A lone arginine stands out among the serines and hydrophobic residues of a largely helical site on the target, an anti-sigma-factor antagonist from Methanomicrobiales. The binder is an antibody Fv.

Target: MALCTVREKGDCLIVTLPVSLDHVEAMALEKELREYVAREPKALLCDMSGSEYISSSGLRVFLAIGKKAKESHVHFGVFALTKFVDHIISMTGFTQIIAIYDTEEAAVRAVSRL

Starting design: VH: QVQLVQSGAEVKKPGESVKVSCKASGYTFTLYLMHWVRQAPGQGLEWMGWINPWDGKTQYNEKFKGRVTITADKSTSTAYMELSSLRSEDTAVYYCARGNLDLDYWGQGTTVTVSS VL: DIQMTQSPSSLSASVGDRVTITCKASQNIMDWLAWYQQKPGKAPKLLISSASDLESGVPSRFSGSGSGTDFTLTISSLQPEDFATYFCQQVLGSHRTFGQGTKVEIK

Predicted starting complex, target first:
Amino acid sequence: MALCTVREKGDCLIVTLPVSLDHVEAMALEKELREYVAREPKALLCDMSGSEYISSSGLRVFLAIGKKAKESHVHFGVFALTKFVDHIISMTGFTQIIAIYDTEEAAVRAVSRL
Amino acid sequence: QVQLVQSGAEVKKPGESVKVSCKASGYTFTLYLMHWVRQAPGQGLEWMGWINPWDGKTQYNEKFKGRVTITADKSTSTAYMELSSLRSEDTAVYYCARGNLDLDYWGQGTTVTVSS
Amino acid sequence: DIQMTQSPSSLSASVGDRVTITCKASQNIMDWLAWYQQKPGKAPKLLISSASDLESGVPSRFSGSGSGTDFTLTISSLQPEDFATYFCQQVLGSHRTFGQGTKVEIK
Repeated sequence: MALCTVREKGDCLIVTLPVSLDHVEAMALEKELREYVAREPKALLCDMSGSEYISSSGLRVFLAIGKKAKESHVHFGVFALTKFVDHIISMTGFTQIIAIYDTEEAAVRAVSRL
Repeated sequence: QVQLVQSGAEVKKPGESVKVSCKASGYTFTLYLMHWVRQAPGQGLEWMGWINPWDGKTQYNEKFKGRVTITADKSTSTAYMELSSLRSEDTAVYYCARGNLDLDYWGQGTTVTVSS
Repeated sequence: DIQMTQSPSSLSASVGDRVTITCKASQNIMDWLAWYQQKPGKAPKLLISSASDLESGVPSRFSGSGSGTDFTLTISSLQPEDFATYFCQQVLGSHRTFGQGTKVEIK
């Protein structure tokens, strides 16, 4: 059973993440996201509007996916973060790997200019 | 075959500065934070700070009151830690360690001895 | 800053013993905790990430558990090479604070 829902919008794959990303879900999430990166879209964007927090296991998935995406020339970003999740990602210094956007519209617009 | 190779041991007097280097190889240097951690003789590990080699952003342990400066040279894949106004309690082994969260690879350590 | 308190500070054990080391955080850190092993004269070695995930090459006798504020490292059957000092570290806050360490000595 897939953890995520996926849709296309412009040149982007947009993936809606589950509410909670614990250890078990992180392993399945990494597998799903690797498959999306392998399609080599212009961008892979994660909708985090339903995600209330992120475990360290969940963040490691984003780091692994972001590094793989960079190797494959796929833009990787997240949007609609809670204040807490935004703070964590920002404090880890990973913004060169994981682009952060306020809204889906801002993210898609940024990708169109790539 | 990730490797972090540090510069050699240093003997310093109080009030002087020390600059330790950490040469990274076997991975993309700009994709990982580089941390500095020290360990006084018989003591635990003390986190000093990190640098993001991509943009030069740093975070420091406030205990060092601005005495520590961490830098990185992307062209040589080398991180540096400079500790100024040395005191005898700064005698320790200084480690570089890579990691965006936990520290999965460590340098061999650099012994800094501060004595009169 | 988030403070990490380990207990005990040292313990003596025999080969084959089950060893338990605890680590307590001053605030909720969820699963943002790592465990390290350090042998004399050597750099620390990462054992466990995310409180319970064994690093590649780490023997299965090591396990980590806990979340929130209370964490445990367990060695199910102590081996001669396991006599070392063990450190926890929180990786949630901007300071990546270590516990003070637990020295595991031969009895």

Binder residues carry HC (heavy chain) or LC (light chain), and all others belong to the target. Numbering runs sequentially along each chain rather than by an antibody scheme. Every structure and every effect on binding here comes from computation, not from experiment. Each candidate is compared with the reference, the best design so far, which at first is the starting design.

## Candidate 1: HC T30S

Is the HC T30S variant predicted to bind the target more tightly than the reference does?

Result: No, less tightly. HC T30, in CDR-H1, hydrogen-bonds through its backbone to target Q96. Serine has the same backbone and lacks only a methyl group, yet the variant cannot be placed reliably on the target, so the contacts leave the loss unexplained.

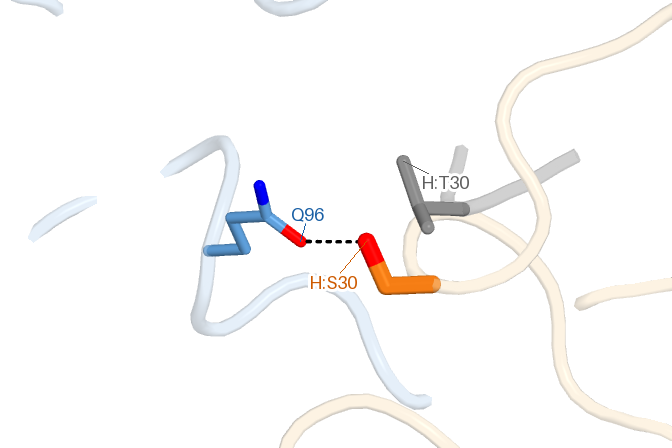
HC T30S beside target Q96, with the old side chain in gray, the new one in orange and the target in blue. Here and below, any dashes link polar atoms that lie close in one sampled model; the text goes by what most predictions agree on, which may be fewer bonds.

## Candidate 2: LC W32L

True or false: LC W32L makes the antibody a weaker binder.

Result: True, it is predicted to be weaker. In CDR-L1, LC W32 rests against target S55, S56, L59 and I88. Leucine may be too small to cover that patch as a flat ring does, but the variant's pose is too uncertain to show its contacts.

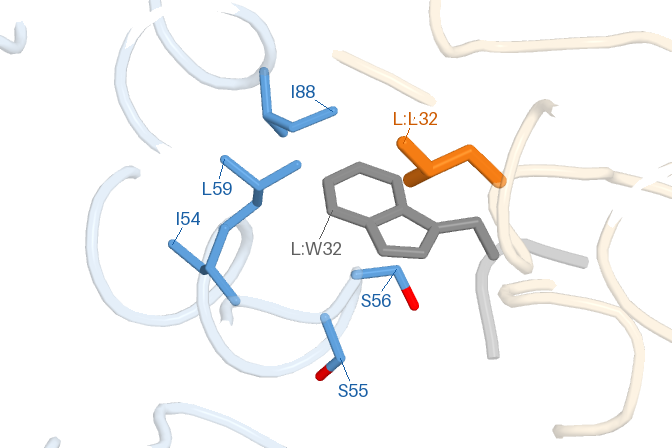
LC W32L with target I54, S55, S56, L59 and I88.

## Candidate 3: HC L31M

Does HC L31M weaken or strengthen the association with the target?

Result: It weakens the computed association. HC L31, in CDR-H1, lies against target I97. Methionine is also hydrophobic but longer and more flexible, and may fit less snugly. That remains a guess, since no dependable pose emerges.

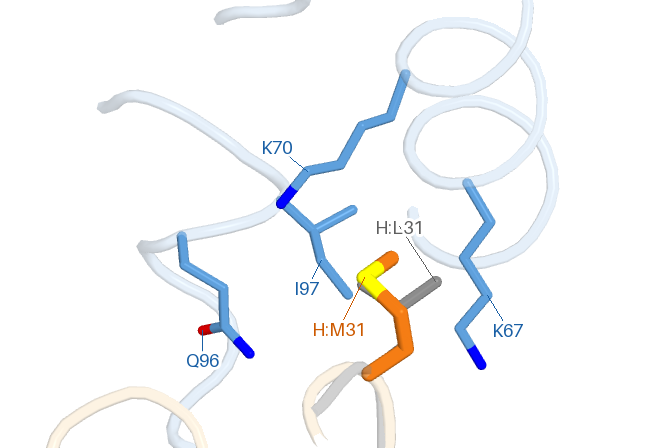
HC L31M laid onto the earlier design's pose, near target K67, K70, Q96 and I97.

## Candidate 4: HC Y32E

Is HC Y32E bad news for binding?

Result: No, very good news: predicted binding rises sharply. The CDR-H1 tyrosine touches and hydrogen-bonds to target K67, whereas glutamate forms a salt bridge with it. Pairing opposite charges probably drives the gain. Contacts also appear between HC L31 and K70, HC W50 and T92, and HC L101 and L63. This candidate becomes the reference.

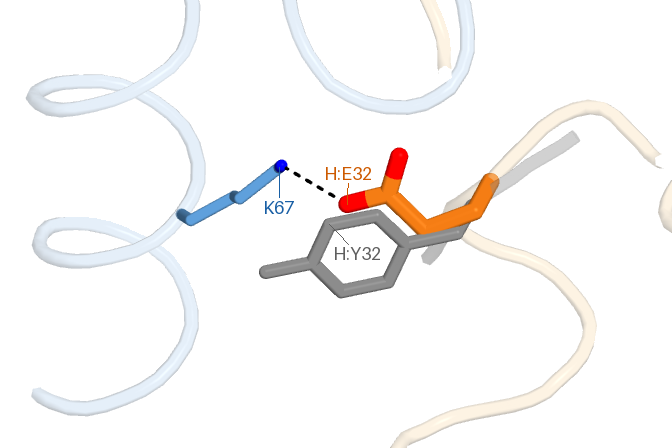
HC Y32E beside target K67.

## Candidate 5: HC N100D

With HC N100D, is the antibody expected to hold the target more tightly than the reference does?

Result: Yes, more tightly. HC N100, in CDR-H3, sits against target F94. Aspartate keeps that contact, reaches L63 and joins HC E32 in salt-bridging K67, so it seems to add a useful charge in nearly the same shape.

The surroundings shift too. HC L31 trades I97 for E71, HC W54 meets K70 and LC M30 meets I88, while HC T30 loses its bond to Q96 and HC W50 leaves T92. The edit is carried forward.

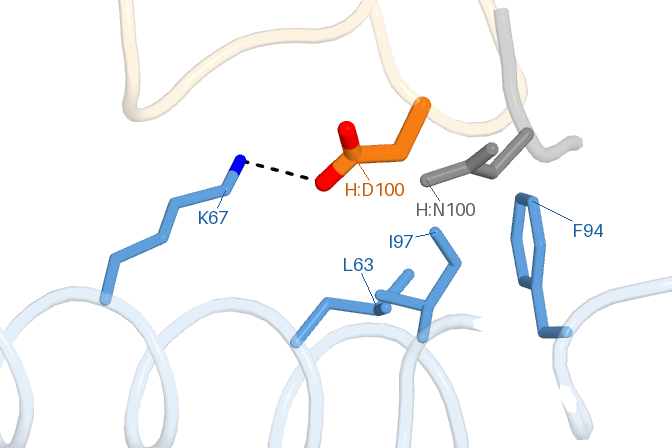
HC N100D among target L63, K67, F94 and I97.

## Candidate 6: LC R96N

True or false: LC R96N weakens binding to the target.

Result: False; predicted binding barely shifts. LC R96, in CDR-L3, hydrogen-bonds to the backbone of target T92. The shorter asparagine finds no lasting partner, and HC L101 loses touch with L59. These contacts apparently contribute little on balance. The reference keeps its arginine.

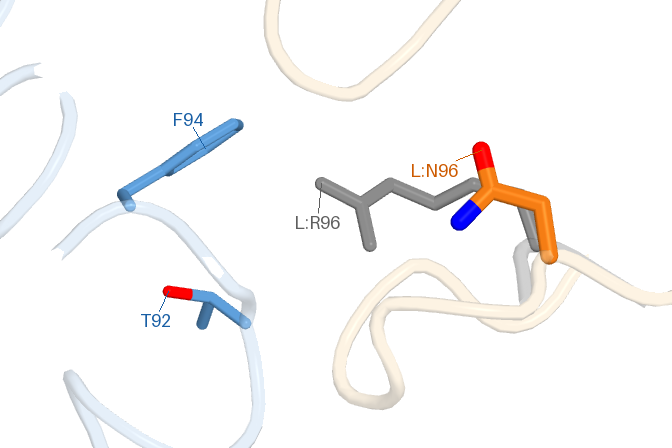
LC R96N near target T92 and F94.

## Candidate 7: LC W32F

Does LC W32F loosen or strengthen the association?

Result: It strengthens the modelled association. Phenylalanine retains the tryptophan's contacts with target S55, S56, L59 and I88, giving up T92. Given the earlier loss with leucine, an aromatic ring seems to suit this patch. The smaller ring may fit more comfortably, though the contacts alone do not explain the gain. The edit joins the reference.

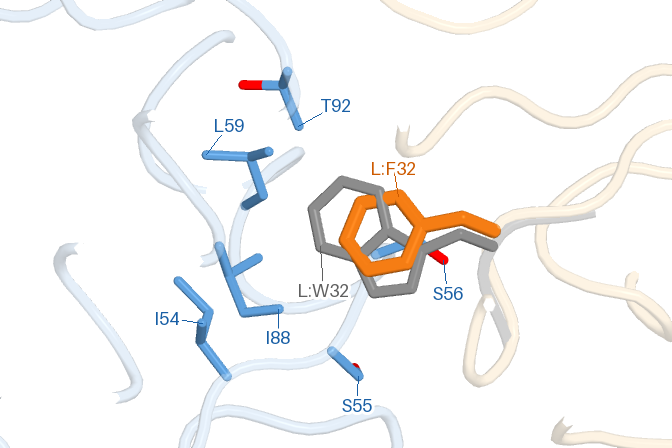
LC W32F with target I54, S55, S56, L59, I88 and T92.

## Candidate 8: HC D100I

Does HC D100I spell trouble for binding?

Result: Yes, predicted binding suffers badly. Isoleucine still touches target L63 and F94 but cannot form the aspartate's salt bridge with K67. Among other shifts, HC E32 stops packing against that lysine. Both asparagine and isoleucine fall short of aspartate, which suggests that negative charge matters more here than added hydrophobic surface.

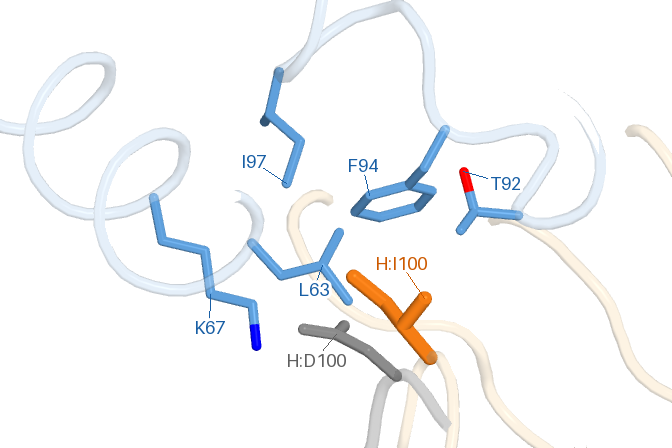
HC D100I among target L63, K67, T92, F94 and I97.

## Candidate 9: HC L31D

Does the HC L31D variant bind more tightly than the reference?

Result: No, it is predicted to bind less tightly. In the reference, HC L31 lies along target K70 and E71. Aspartate forms no salt bridge with the lysine and instead sits close to the like charge of E71, where repulsion is a likely cost. HC L33 gains contact with I97, but packing is lost between HC E32 and K67, HC W50 and Q96, and HC N52 and I97.

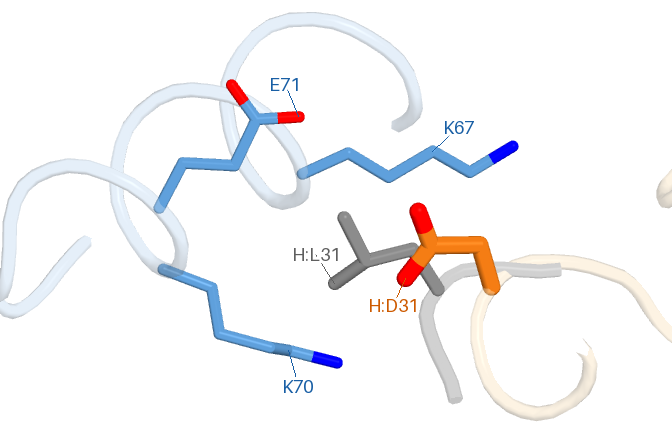
HC L31D near target K67, K70 and E71.

## Candidate 10: LC S49N

True or false: LC S49N yields a weaker binder.

Result: False; computed binding hardly moves. This framework serine only grazes target R60, and the larger asparagine settles against it, while HC W50 loses contact with Q96. The changes may cancel, or each may be worth little. The edit is not kept.

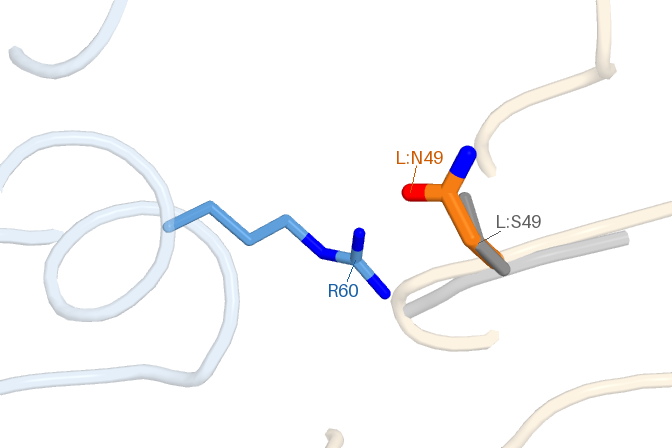
LC S49N beside target R60.

## Candidate 11: LC L92D

Is the association stronger or weaker with LC L92D?

Result: It is predicted to be far weaker. LC L92, in CDR-L3, nestles against target I88 and M91, and its backbone hydrogen-bonds to that of T92. Aspartate retains only a glancing touch on M91. Other contacts rearrange, with HC L33 leaving F94 and HC W50 moving from Q96 and I97 to T92. A charged group is probably costly to strip of water against such a hydrophobic surface.

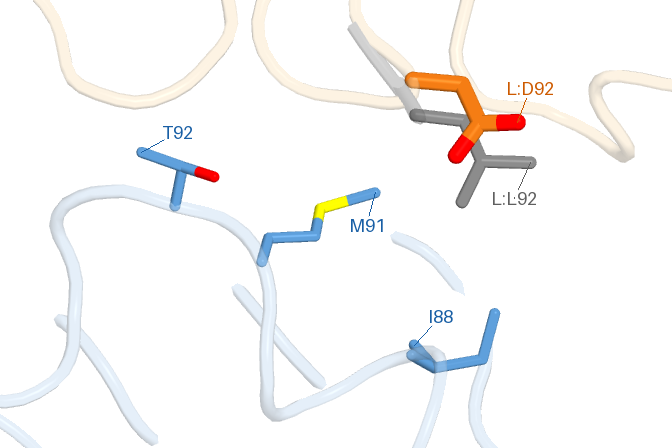
LC L92D with target I88, M91 and T92.

## Candidate 12: LC D31E

Is LC D31E bad for binding?

Result: Yes, modelled binding suffers. LC D31, in CDR-L1, touches target S56 and hydrogen-bonds to both its backbone and its side chain. Glutamate keeps the backbone bond, loses the side-chain bond and leans on S55 instead. The charge is unchanged, so the extra methylene probably spoils the geometry.

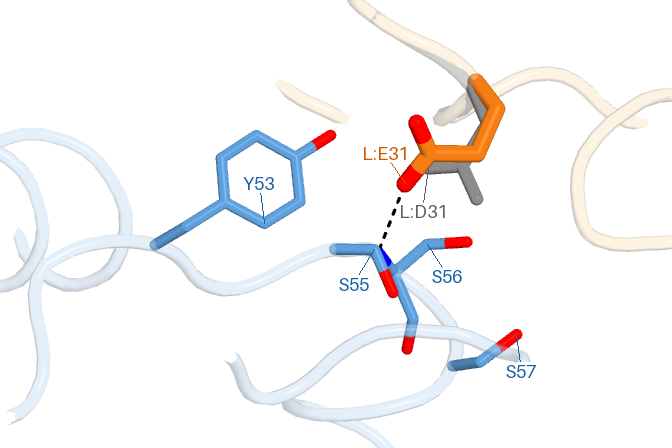
LC D31E near target Y53, S55, S56 and S57.

## Candidate 13: LC L92W

Is the LC L92W variant expected to bind more tightly than the reference?

Result: No, much less tightly. Like leucine, tryptophan contacts target I88 and M91, but the backbone hydrogen bond with T92 is gone. HC W50 also leaves Q96 and I97, and new hydrogen bonds to S56 and S57 do not compensate. The bulky ring may hold the backbones apart. Aspartate loses the same T92 bond, which suggests that this position needs both the right size and a hydrophobic character.

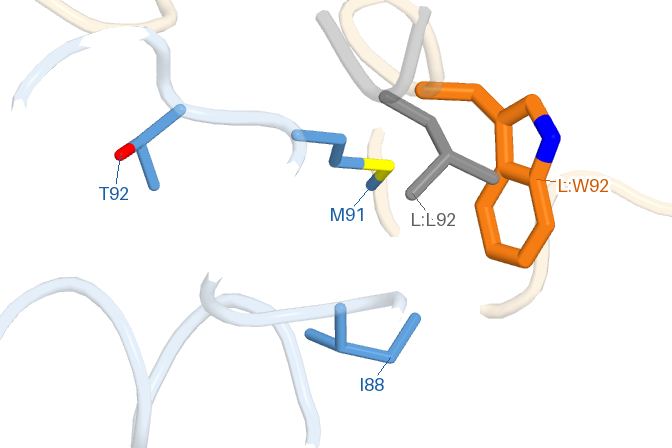
LC L92W with target I88, M91 and T92.

## Candidate 14: LC Q27N

True or false: LC Q27N makes binding weaker.

Result: False; the prediction is about the same. LC Q27, in CDR-L1, merely brushes target M91, and the shorter asparagine has no persistent contact. There seems to be little to lose at this edge of the interface. The reference stands.

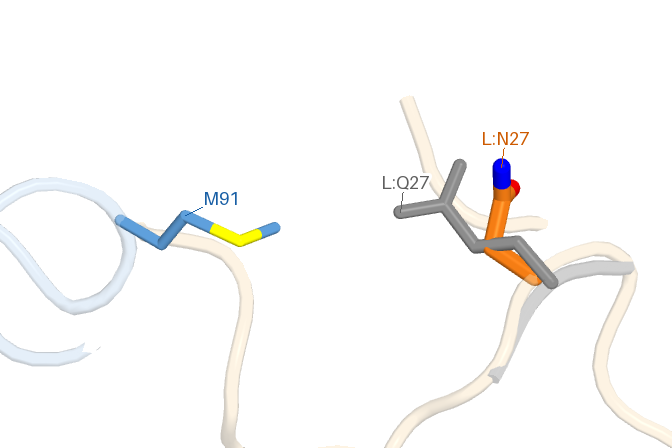
LC Q27N near target M91.

## Candidate 15: HC T58W

Does HC T58W weaken or strengthen the association?

Result: It is predicted to do neither. At this CDR-H2 position, threonine and tryptophan both only skim target Q96, although neighbouring HC K57 now rests against it. The added bulk presumably stays mostly in solvent. The edit is not carried forward.

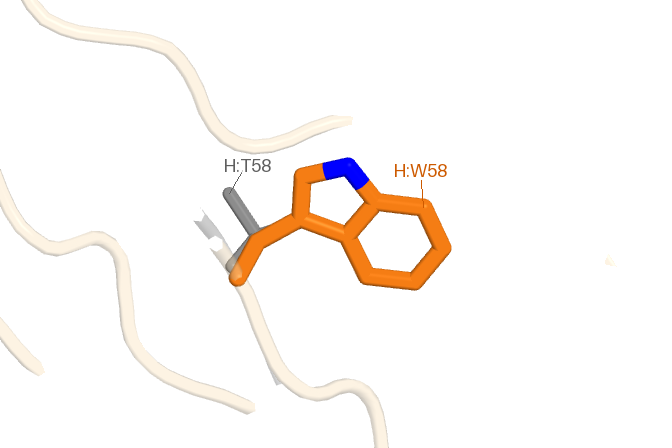
HC T58W, with no target residue close enough to be drawn.

## Candidate 16: LC F32T

Is LC F32T bad news for binding?

Result: Yes, predicted binding falls steeply. The phenylalanine spans target S55, S56, L59 and I88, whereas threonine reaches only S56. Among changes farther away, HC W50 and HC N52 both lose I97. A small polar side chain probably leaves the hydrophobic part of the patch uncovered, consistent with the apparent preference for a ring here.

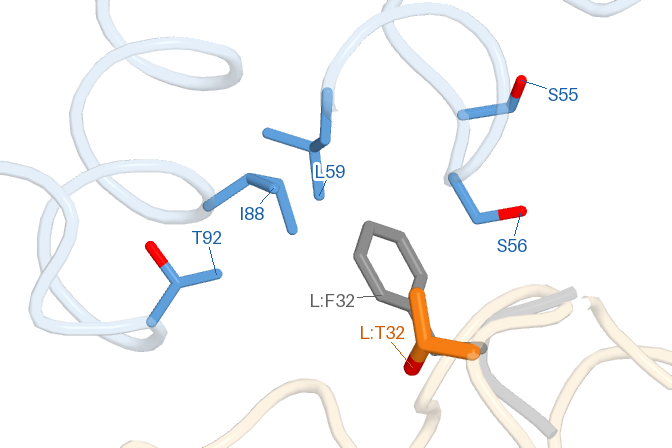
LC F32T with target S55, S56, L59, I88 and T92.

## What this target wants

The best design is candidate 7, which carries HC Y32E, HC N100D and LC W32F and is predicted to bind far better than the starting design.

Final design: VH: QVQLVQSGAEVKKPGESVKVSCKASGYTFTLELMHWVRQAPGQGLEWMGWINPWDGKTQYNEKFKGRVTITADKSTSTAYMELSSLRSEDTAVYYCARGDLDLDYWGQGTTVTVSS VL: DIQMTQSPSSLSASVGDRVTITCKASQNIMDFLAWYQQKPGKAPKLLISSASDLESGVPSRFSGSGSGTDFTLTISSLQPEDFATYFCQQVLGSHRTFGQGTKVEIK

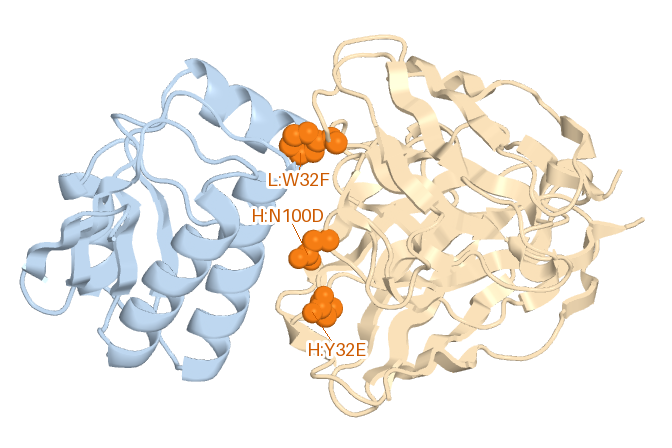
The whole final complex, with the target in pale blue, the binder in pale orange and the side chains that differ from the start as orange spheres.

The predictions favor acidic side chains facing the target's K67, with glutamate at HC 32 and aspartate at HC 100. The site's arginine, R60, is similarly paired with HC D102, and HC L33 and HC L101 cover F94, though no candidate tests those binder residues.

On the light chain, they favor a close fit. LC 32 does best with an aromatic ring against L59 and I88, phenylalanine ahead of tryptophan. LC 92 suits a medium-sized hydrophobic residue, leucine, which meets I88 and M91 while preserving the backbone bond to T92. LC 31 suits the short reach of aspartate toward S56. Edits at LC 27, LC 49, LC 96 and HC 58 make little computed difference.

The predictions also favor keeping HC T30 and HC L31. They argue against placing an acid beside E71, removing the charge at HC 100, lengthening LC 31, giving up the ring at LC 32, or putting an acid or a bulky ring at LC 92.